A binder for this site faces a mixed chemical problem. On the small ribosomal subunit protein bS16c, helices and neighbouring loops set leucines and aromatic rings right beside glutamates and lysines. An antibody has to cover the greasy parts while finding partners for the charges and exposed backbone between them.

The target sequence is: MVKLRLKRCGRKQRAVYRIVAIDVRSRREGRDLQKVGFYDPIKSQTYLNVPAILDFLEKGAQPTETVYDILKRAEVFKEFRLNQTKFN

The starting antibody Fv is: VH: EVKLLESGGGLVKPGGSLKLSCTASGINFQYFGWSWVRQIPEKRLEWVASIDFDSDAYYPDSVAGRFTISRDNVRNILYLQMSSLRSEDTALYYCARIPLYKYWGQGTLVTVSS VL: DIVMTQAAFSNPVTLGTSASISCRSTKSLVNSNGITLLYWYLQKPGQSPQLLIYQGSNRYSGVPNRFSSSGSGTDFTLRISRVEAEDVGVYYCAQLDYSSATFGGGTKLEIK

The two are predicted to dock like this:
Amino acid sequence: MVKLRLKRCGRKQRAVYRIVAIDVRSRREGRDLQKVGFYDPIKSQTYLNVPAILDFLEKGAQPTETVYDILKRAEVFKEFRLNQTKFN
Amino acid sequence: EVKLLESGGGLVKPGGSLKLSCTASGINFQYFGWSWVRQIPEKRLEWVASIDFDSDAYYPDSVAGRFTISRDNVRNILYLQMSSLRSEDTALYYCARIPLYKYWGQGTLVTVSS
Amino acid sequence: DIVMTQAAFSNPVTLGTSASISCRSTKSLVNSNGITLLYWYLQKPGQSPQLLIYQGSNRYSGVPNRFSSSGSGTDFTLRISRVEAEDVGVYYCAQLDYSSATFGGGTKLEIK
């Protein structure tokens, strides 16, 4: 099963998040397939690879609730800015 | 492999009703919008309904009030309930995936005739 | 309302040469985000439409680079270089959004 989930990274007081497609059934600790985005809550900035995200979703990837909320707020399911990478 | 299969077409008299179905497989149905588009053979394509991932529905004036689009995210089925059918509603009805309209079914034929 | 206009037939072309298909809209297709909501589809005989170009000039995955689209906010051209027999069919331009869609009348590509 492939999931779209956040992976926390960055420094202790400056946590940021990568949005990754990950095969959670992999024996290698849920092998990362691809980074598809980045979320910085302190700067209120979201970066998304929308074509890659849509491709994973249509092939059965399951977003976590938090990733799904990010995608909804960015309106990635609509016909605008499919090649846009920065979302405010 | 993404597959869309329309069904429920047929012959119906003017003023009648018909419900079309589109079954989606190989795709994560609930995260996308869906649309119905119709085509009279060798004529233009005409959009007739869309439903987004939050189930908000949109219609052109030509079918507003007569057609209702809906979705079943558990069974991965898109529906078009048609009522008050007219001869000009005769067409091949496709379902398609939003955004991009990149996946289409093969269509189901609706004939409205006395 | 937006009207999309295409000629019903292209000028016939010889295999291996170039073809151009025009599309005109009554209103600009550039939305408030600067995205051109213009799409091109090919419908081969007996098949459903297939996507060629999205959002102005972006080629869809797997579409050969001999297909290209150019234009301004109301006038658009699909160009097919080195036309092949498999390119036969009807080409539709479209304005698409999540809440509506408008298709042109289609242009049939003819081979000499």
């Amino acid at each position: 099963m492939v999931k779209l989930r956040l992976k926390r990274c960055g420094r202790k007081q400056r946590a940021v998040y990568r949005i990754v497609a990950i095969d959670v059934r992999s024996r290698r600790e849920g092998r990362d397939l691809q980074k598809v985005g980045f979320y910085d809550p302190i700067k209120s900035q979201t970066y998304l690879n929308v074509p890659a995200i849509l491709d994973f979703l249509e092939k059965g990837a399951q977003p976590t609730e938090t990733v799904y909320d990010i995608l909804k707020r960015a309106e990635v399911f609509k016909e605008f800015r499919l090649n846009q990478t920065k979302f405010n | 492999e993404v597959k869309l299969l329309e069904s429920g077409g047929g012959l119906v008299k003017p003023g009648g009703s018909l419900k079309l179905s589109c079954t989606a497989s190989g795709i994560n149905f609930q995260y996308f919008g869906w649309s119905w588009v119709r085509q009279i053979p060798e004529k233009r394509l005409e959009w007739v309904a869309s439903i987004d991932f939050d189930s908000d529905a949109y219609y052109p004036d030509s079918v507003a009030g007569r057609f209702t689009i809906s979705r079943d995210n558990v069974r991965n089925i898109l529906y078009l309930q048609m009522s008050s059918l007219r001869s000009e509603d005769t067409a091949l009805y496709y379902c398609a995936r939003i955004p991009l309209y990149k996946y289409w079914g093969q269509g189901t034929l609706v004939t409205v005739s006395s | 309302d937006i009207v999309m206009t295409q000629a019903a037939f292209s000028n016939p072309v010889t295999l291996g040469t170039s073809a151009s298909i025009s599309c005109r809209s009554t209103k600009s297709l550039v939305n408030s985000n600067g995205i051109t909501l213009l799409y091109w589809y090919l419908q081969k005989p007996g098949q459903s439409p297939q996507l060629l170009i999205y959002q102005g000039s972006n080629r869809y995955s797997g579409v050969p680079n001999r297909f290209s689209s150019s234009g301004s906010g109301t006038d658009f051209t699909l160009r097919i270089s080195r036309v092949e027999a498999e390119d036969v069919g009807v080409y539709y331009c479209a304005q698409l959004d999540y809440s509506s869609a408008t298709f042109g009348g289609g242009t049939k590509l003819e081979i000499k």

All structures and outcomes here come from prediction, and none from experiment. Binder residues carry H: for the heavy chain or L: for the light chain, numbered sequentially along each chain rather than by an antibody scheme. Residues without a prefix, such as L57, belong to the target. Each mutant is compared with the parent sequence, meaning the best design so far.

Are L:D97T and L:Y98E, made together, deleterious to binding of the target? No, they are predicted to be about neutral. Both sit in CDR-L3. Position L:97 only grazes E79, whether it holds aspartate or threonine. L:Y98 rests against K78, and the glutamate that replaces it keeps that contact, though no salt bridge appears despite the opposite charges. This edge of the interface seems tolerant, and the parent sequence stays as it is.

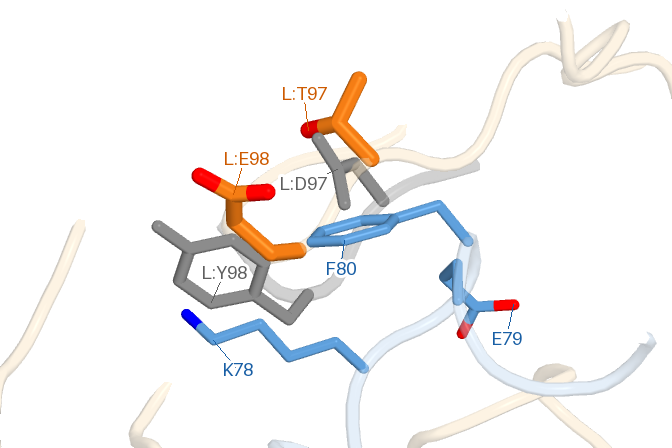
L:Y98E and L:D97T near target K78, E79 and F80, with old side chains in gray, new ones in orange and target residues in blue. Dashes in these pictures mark polar contacts in a single prediction; the discussion ignores those that don't recur across predictions.

What does H:F32K do to binding? It is predicted to impair binding severely. In the parent, this CDR-H1 phenylalanine lies against L57 and E58 on a target helix. With lysine, the complex can no longer be modelled with confidence, so there are no new contacts to interpret. A positive charge near E58 might look attractive, but a flexible, charged chain is probably a poor substitute for a flat ring against leucine. The swap is dropped.

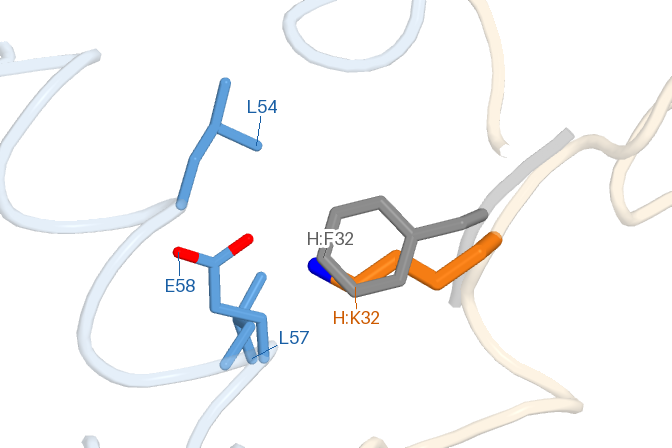
H:F32K laid onto the parent's pose, beside target L54, L57 and E58.

Does L:Q55M push the affinity up or down? Down, according to the prediction. L:Q55, in CDR-L2, hydrogen bonds to the backbone of E79 and touches L82. The mutant has no reliable binding pose. Methionine could suit the leucine, but it lacks glutamine's amide, and losing a polar partner for the target loop is a plausible cost. Glutamine stays.

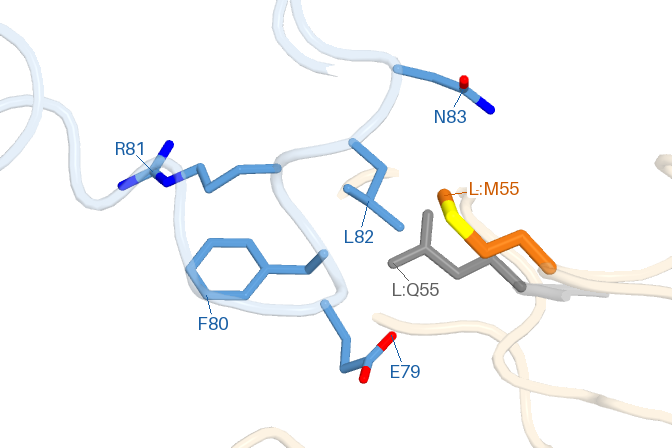
L:Q55M beside the target loop from E79 to N83.

How does the pair L:N33L and L:Q55E rate for affinity: positive, negative or null? Most likely negative, with a large predicted loss. L:N33, in CDR-L1, only brushes F80 and R81, while L:Q55 makes the backbone bond just described. The mutant's placement is too uncertain to read. Glutamate keeps glutamine's shape, but it cannot normally donate a hydrogen bond and would bring a negative charge close to E79. That could explain the loss, although the leucine may contribute too. Neither swap is kept.

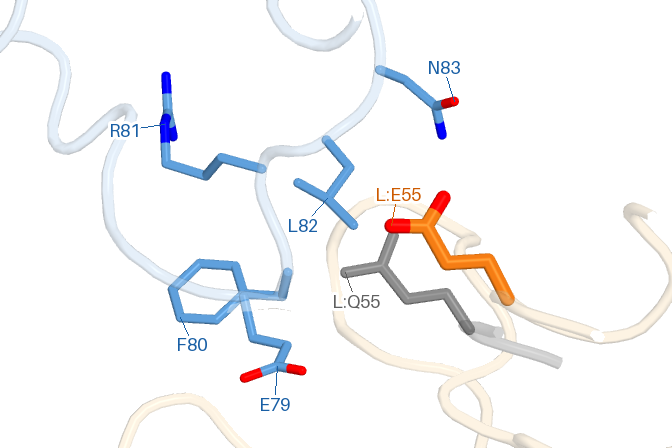
L:Q55E with target E79, F80, R81, L82 and N83.

With H:Y31D, is binding to the target increased, decreased or unchanged? Sharply decreased, in the model. H:Y31 in CDR-H1 spreads its ring across L57, P63 and Y68, a largely hydrophobic patch. With aspartate, no convincing complex emerges. A short, charged side chain would leave much of that patch uncovered and be costly to shield from water, which probably accounts for the result. The parent keeps its tyrosine.

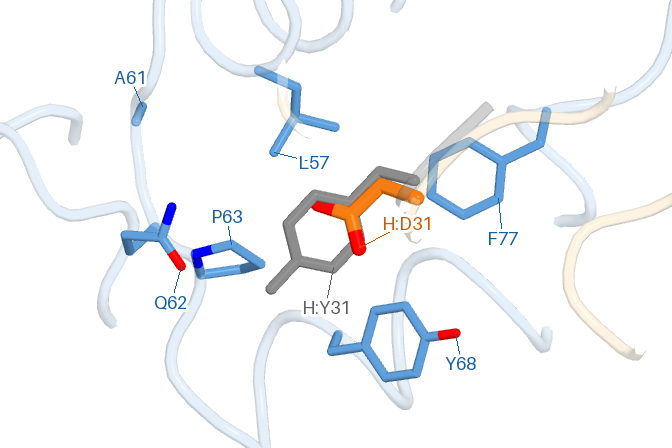
H:Y31D laid onto the parent's pose, with target L57, P63, Y68 and F77 among the residues drawn.

Is the combination of H:F32I and H:K102Y deleterious to binding? Yes, it is predicted to be strongly so. Both parent residues meet E58: H:F32 leans on it and on L57, while H:K102 in CDR-H3 forms a salt bridge with it. The mutant yields no trustworthy pose. Isoleucine is hydrophobic but branched and smaller than phenylalanine, and tyrosine cannot supply lysine's charge. Either change could be responsible, and both are discarded.

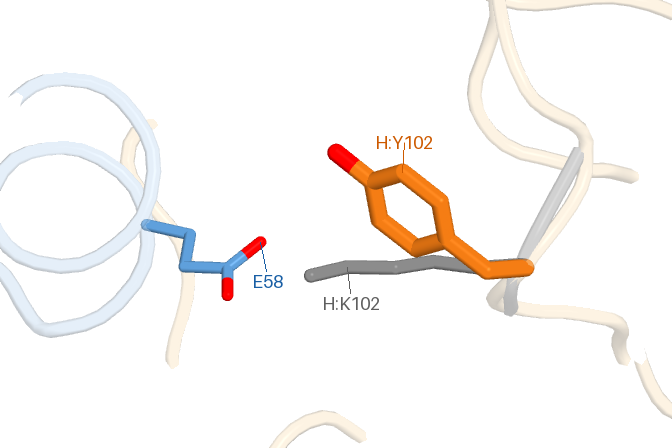
H:K102Y laid onto the parent's pose, next to target E58.

What does H:P99S do to binding? It is predicted to enhance binding greatly. The CDR-H3 proline sits against E79 and L82, whereas serine hydrogen bonds to the backbone of K78. The surroundings shift too. H:R97 gains a salt bridge with E79, H:Y31 reaches F77, and the framework residue L:Y54 settles against L82, while H:L100 and L:Q55 give up their hydrogen bonds to E79.

Unlike proline, serine can donate hydrogen bonds and leaves the backbone free to adjust. The likely explanation is that a small polar residue lets CDR-H3 and its neighbours fit the target better as a group. This mutant becomes the parent sequence.

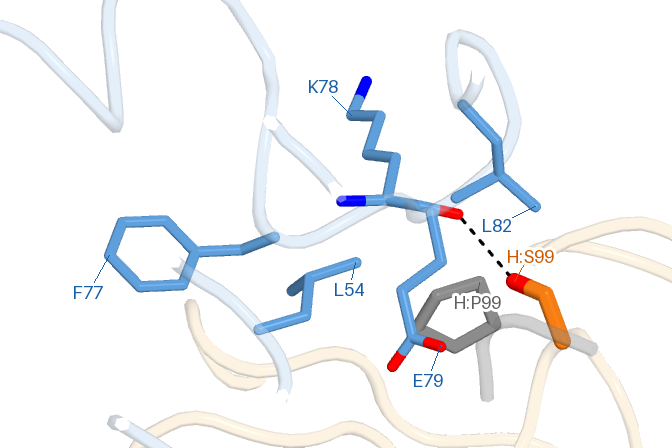
H:P99S with target L54, F77, K78, E79 and L82.

Do H:F32H and L:I35T together push the affinity up or down? Down, and far down, by prediction. In the new parent, H:F32 touches E79 as well as L57 and E58, while L:I35 in CDR-L1 makes only glancing contact with F80. The mutant cannot be placed on the target with any confidence. Histidine keeps a ring, but a smaller and more polar one. Its position is the more heavily engaged, making it the likelier cause, though this pair cannot establish that. The parent is unchanged.

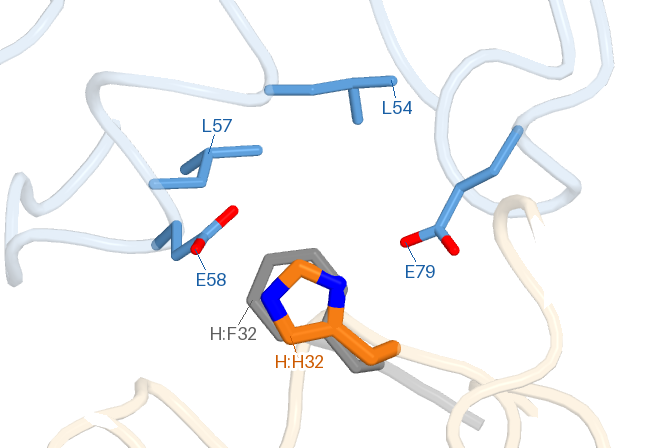
H:F32H beside target L54, L57, E58 and E79.

How does H:K102N rate for affinity: positive, negative or null? Negative, most likely, as the model shows a clear drop. Lysine's salt bridge with E58 gives way to a faint contact from the shorter, neutral asparagine. Elsewhere, H:N28 loses its backbone hydrogen bond with E58, H:Y31 its bond to Q62, and H:D54 its salt bridge with K72, although H:F53 picks up contact with K78. The lysine's reach and charge appear to help hold the wider interface in register, and it is retained.

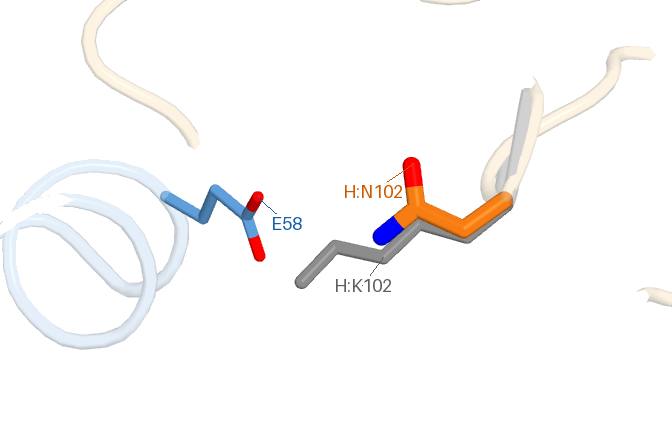
H:K102N near target E58, with the parent binder laid onto the mutant's pose.

With H:F32H and H:D54E together, is binding increased, decreased or unchanged? Decreased, by a wide predicted margin. In the parent, H:F32 covers L57, E58 and E79, and H:D54 in CDR-H2 forms a salt bridge with K72. No dependable pose is found for the mutant. Glutamate preserves the charge at H:54, while histidine now features in another heavy loss with a different companion. Suspicion therefore falls on removing the phenylalanine. This mutant is set aside.

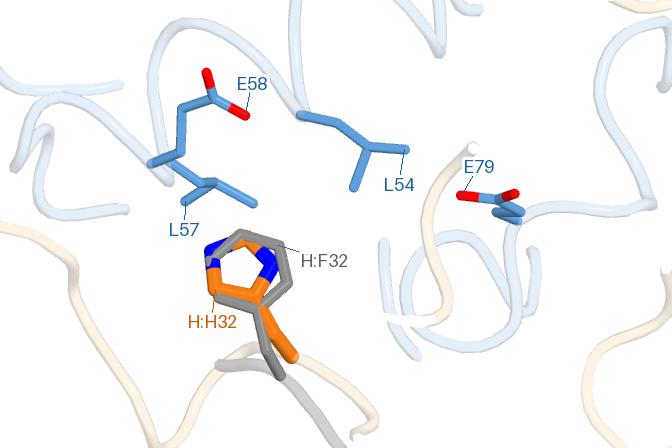
H:F32H shown against target L54, L57, E58 and E79.

Is the combination of H:D54E and L:L96I deleterious to binding? No, it is predicted to be advantageous. Glutamate keeps the salt bridge with K72 on a longer side chain, while neighbouring H:F53 loses contact with that lysine. In CDR-L3, L:L96 has no steady contact with the target, and isoleucine just reaches F80.

Extra reach toward K72 or a subtle reshaping of the light chain could help, but these small changes do not show which swap earns the gain. The result does suggest that histidine was the main problem in the preceding mutant. Both swaps enter the parent sequence.

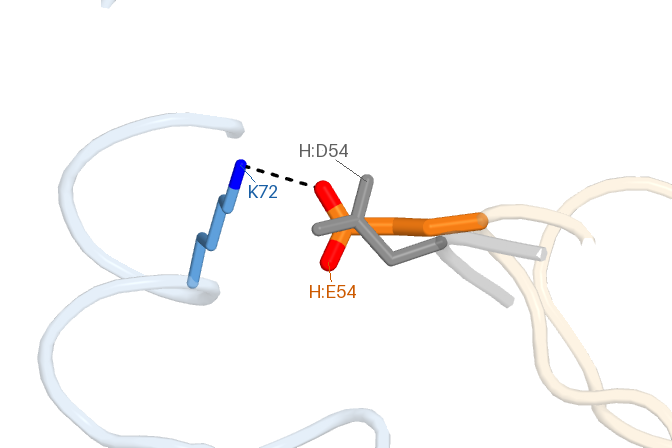
H:D54E with target K72.

What do L:N33Y and L:I96V together do to binding? They leave predicted binding essentially unchanged. Where L:N33 only skims R81, tyrosine lies against it and hydrogen bonds to E75. Meanwhile, valine at L:96 gives up the slight contact with F80, and H:N28 loses a hydrogen bond to Q62. The gains and losses may cancel, or these peripheral contacts may simply be worth little. Neither swap is carried forward.

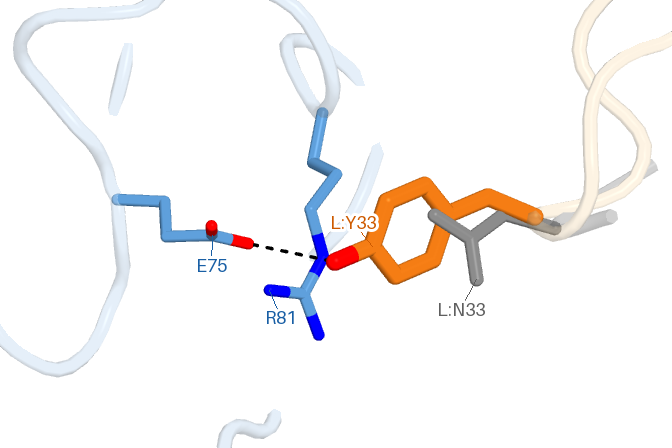
L:N33Y beside target E75 and R81.

Do H:Y31L and H:F53D together push the affinity up or down? Steeply down, in the prediction. H:Y31 hydrogen bonds to Q62 and contacts P63, Y68 and F77, and H:F53 in CDR-H2 joins it against Y68 and F77. Without these rings, the model finds no credible arrangement. Leucine offers less surface and no hydroxyl, and aspartate puts a charge against aromatic side chains. Disrupting this cluster probably explains the loss, though each swap's share is unknown. Both rings stay.

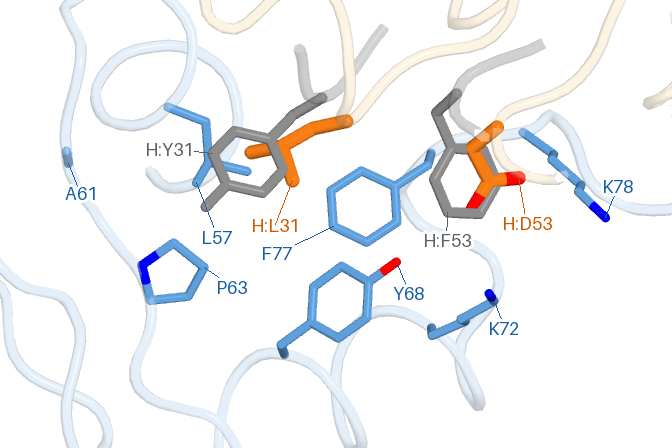
H:Y31L and H:F53D facing target residues that include L57, P63, Y68, K72 and F77.

How does the pair H:Y31K and H:R97Y rate for affinity: positive, negative or null? Most likely negative, and heavily so in the model. Besides the contacts of H:Y31, the parent has H:R97 in CDR-H3 forming salt bridges with E58 and E79. The mutant's binding pose is unresolved. It offers a charge to the hydrophobic patch and withdraws one from the glutamates, so either swap could plausibly do harm. The parent sequence stands.

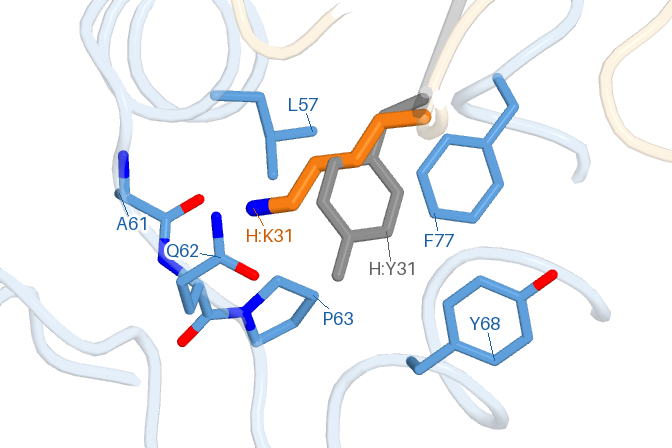
H:Y31K laid onto the parent's pose, near target L57, Q62, P63, Y68 and F77.

With L:Y98W, is binding increased, decreased or unchanged? About unchanged, as computed. Tryptophan rests against K78 and F80 just as tyrosine does, and elsewhere H:N28 loses its hydrogen bond to Q62. The larger ring finds no new partner. Along with the earlier glutamate mutant, this suggests that L:98 is a permissive position. Tyrosine remains.

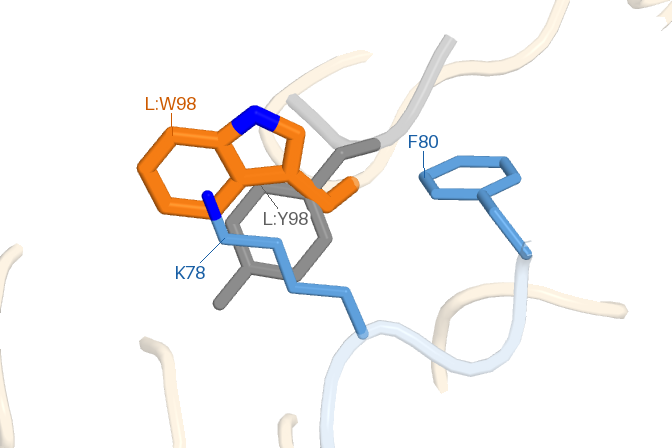
L:Y98W against target K78 and F80.

Is H:Y31W deleterious to binding of the target? No, it is predicted to be roughly neutral. Tryptophan keeps the contacts with P63, Y68 and F77 and adds L57, but loses the hydrogen bond to Q62. Nearby, H:N28 loses its bonds to the backbone of L57 and A61 and its side-by-side contact with E58. A large aromatic ring seems to be what this position needs, with tryptophan's extra coverage perhaps offset by disturbing its neighbour. The swap is not adopted.

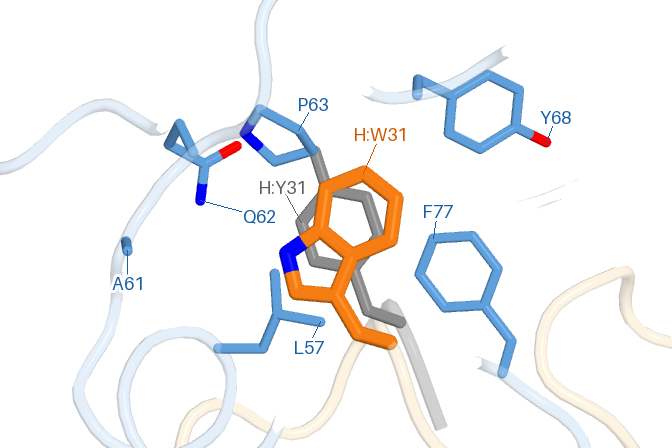
H:Y31W with target L57, A61, Q62, P63, Y68 and F77.

The best design overall carries H:P99S, H:D54E and L:L96I. It is predicted to bind far better than the starting antibody, and its interface is modelled with confidence.

Its sequence is: VH: EVKLLESGGGLVKPGGSLKLSCTASGINFQYFGWSWVRQIPEKRLEWVASIDFESDAYYPDSVAGRFTISRDNVRNILYLQMSSLRSEDTALYYCARISLYKYWGQGTLVTVSS VL: DIVMTQAAFSNPVTLGTSASISCRSTKSLVNSNGITLLYWYLQKPGQSPQLLIYQGSNRYSGVPNRFSSSGSGTDFTLRISRVEAEDVGVYYCAQIDYSSATFGGGTKLEIK

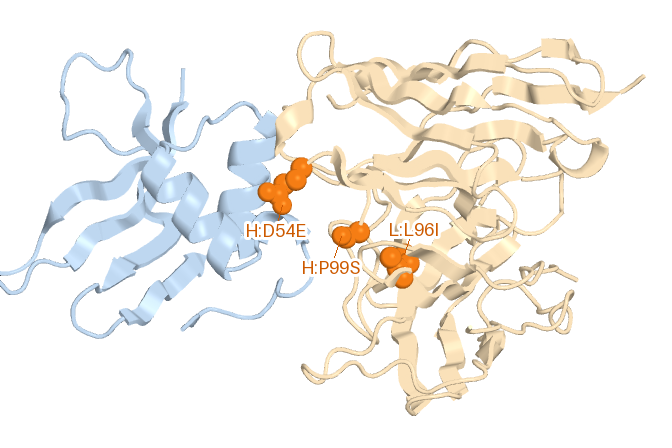
The whole final complex, with the target in pale blue, the binder in pale orange and the side chains that differ from the start as orange spheres.

So what does this target want from a binder? The predictions favor aromatic cover for its hydrophobic surface: tyrosine or tryptophan at H:31 over P63, Y68 and F77, and phenylalanine at H:32 against L57 and E58. H:F53 completes that cover, though it is never changed alone. Around the rings, they favor matched charges, with H:K102 and H:R97 facing E58, H:R97 also reaching E79, and an acidic H:54 facing K72. The lysine has the most direct support.

The modelled interface also relies on small or amide-bearing residues that meet the target's backbone. Serine at H:99 bonds to K78 and brings the largest predicted gain, H:N28 bonds along L57, E58 and A61, and L:Q55 bonds to F80 in the final design. The predictions argue against putting a charge in place of the CDR-H1 rings, shrinking those rings, removing the positive charge beside E58, or giving up the amide at L:55. Larger rings at the light-chain rim, at L:33 and L:98, appear tolerated but bring no predicted advantage.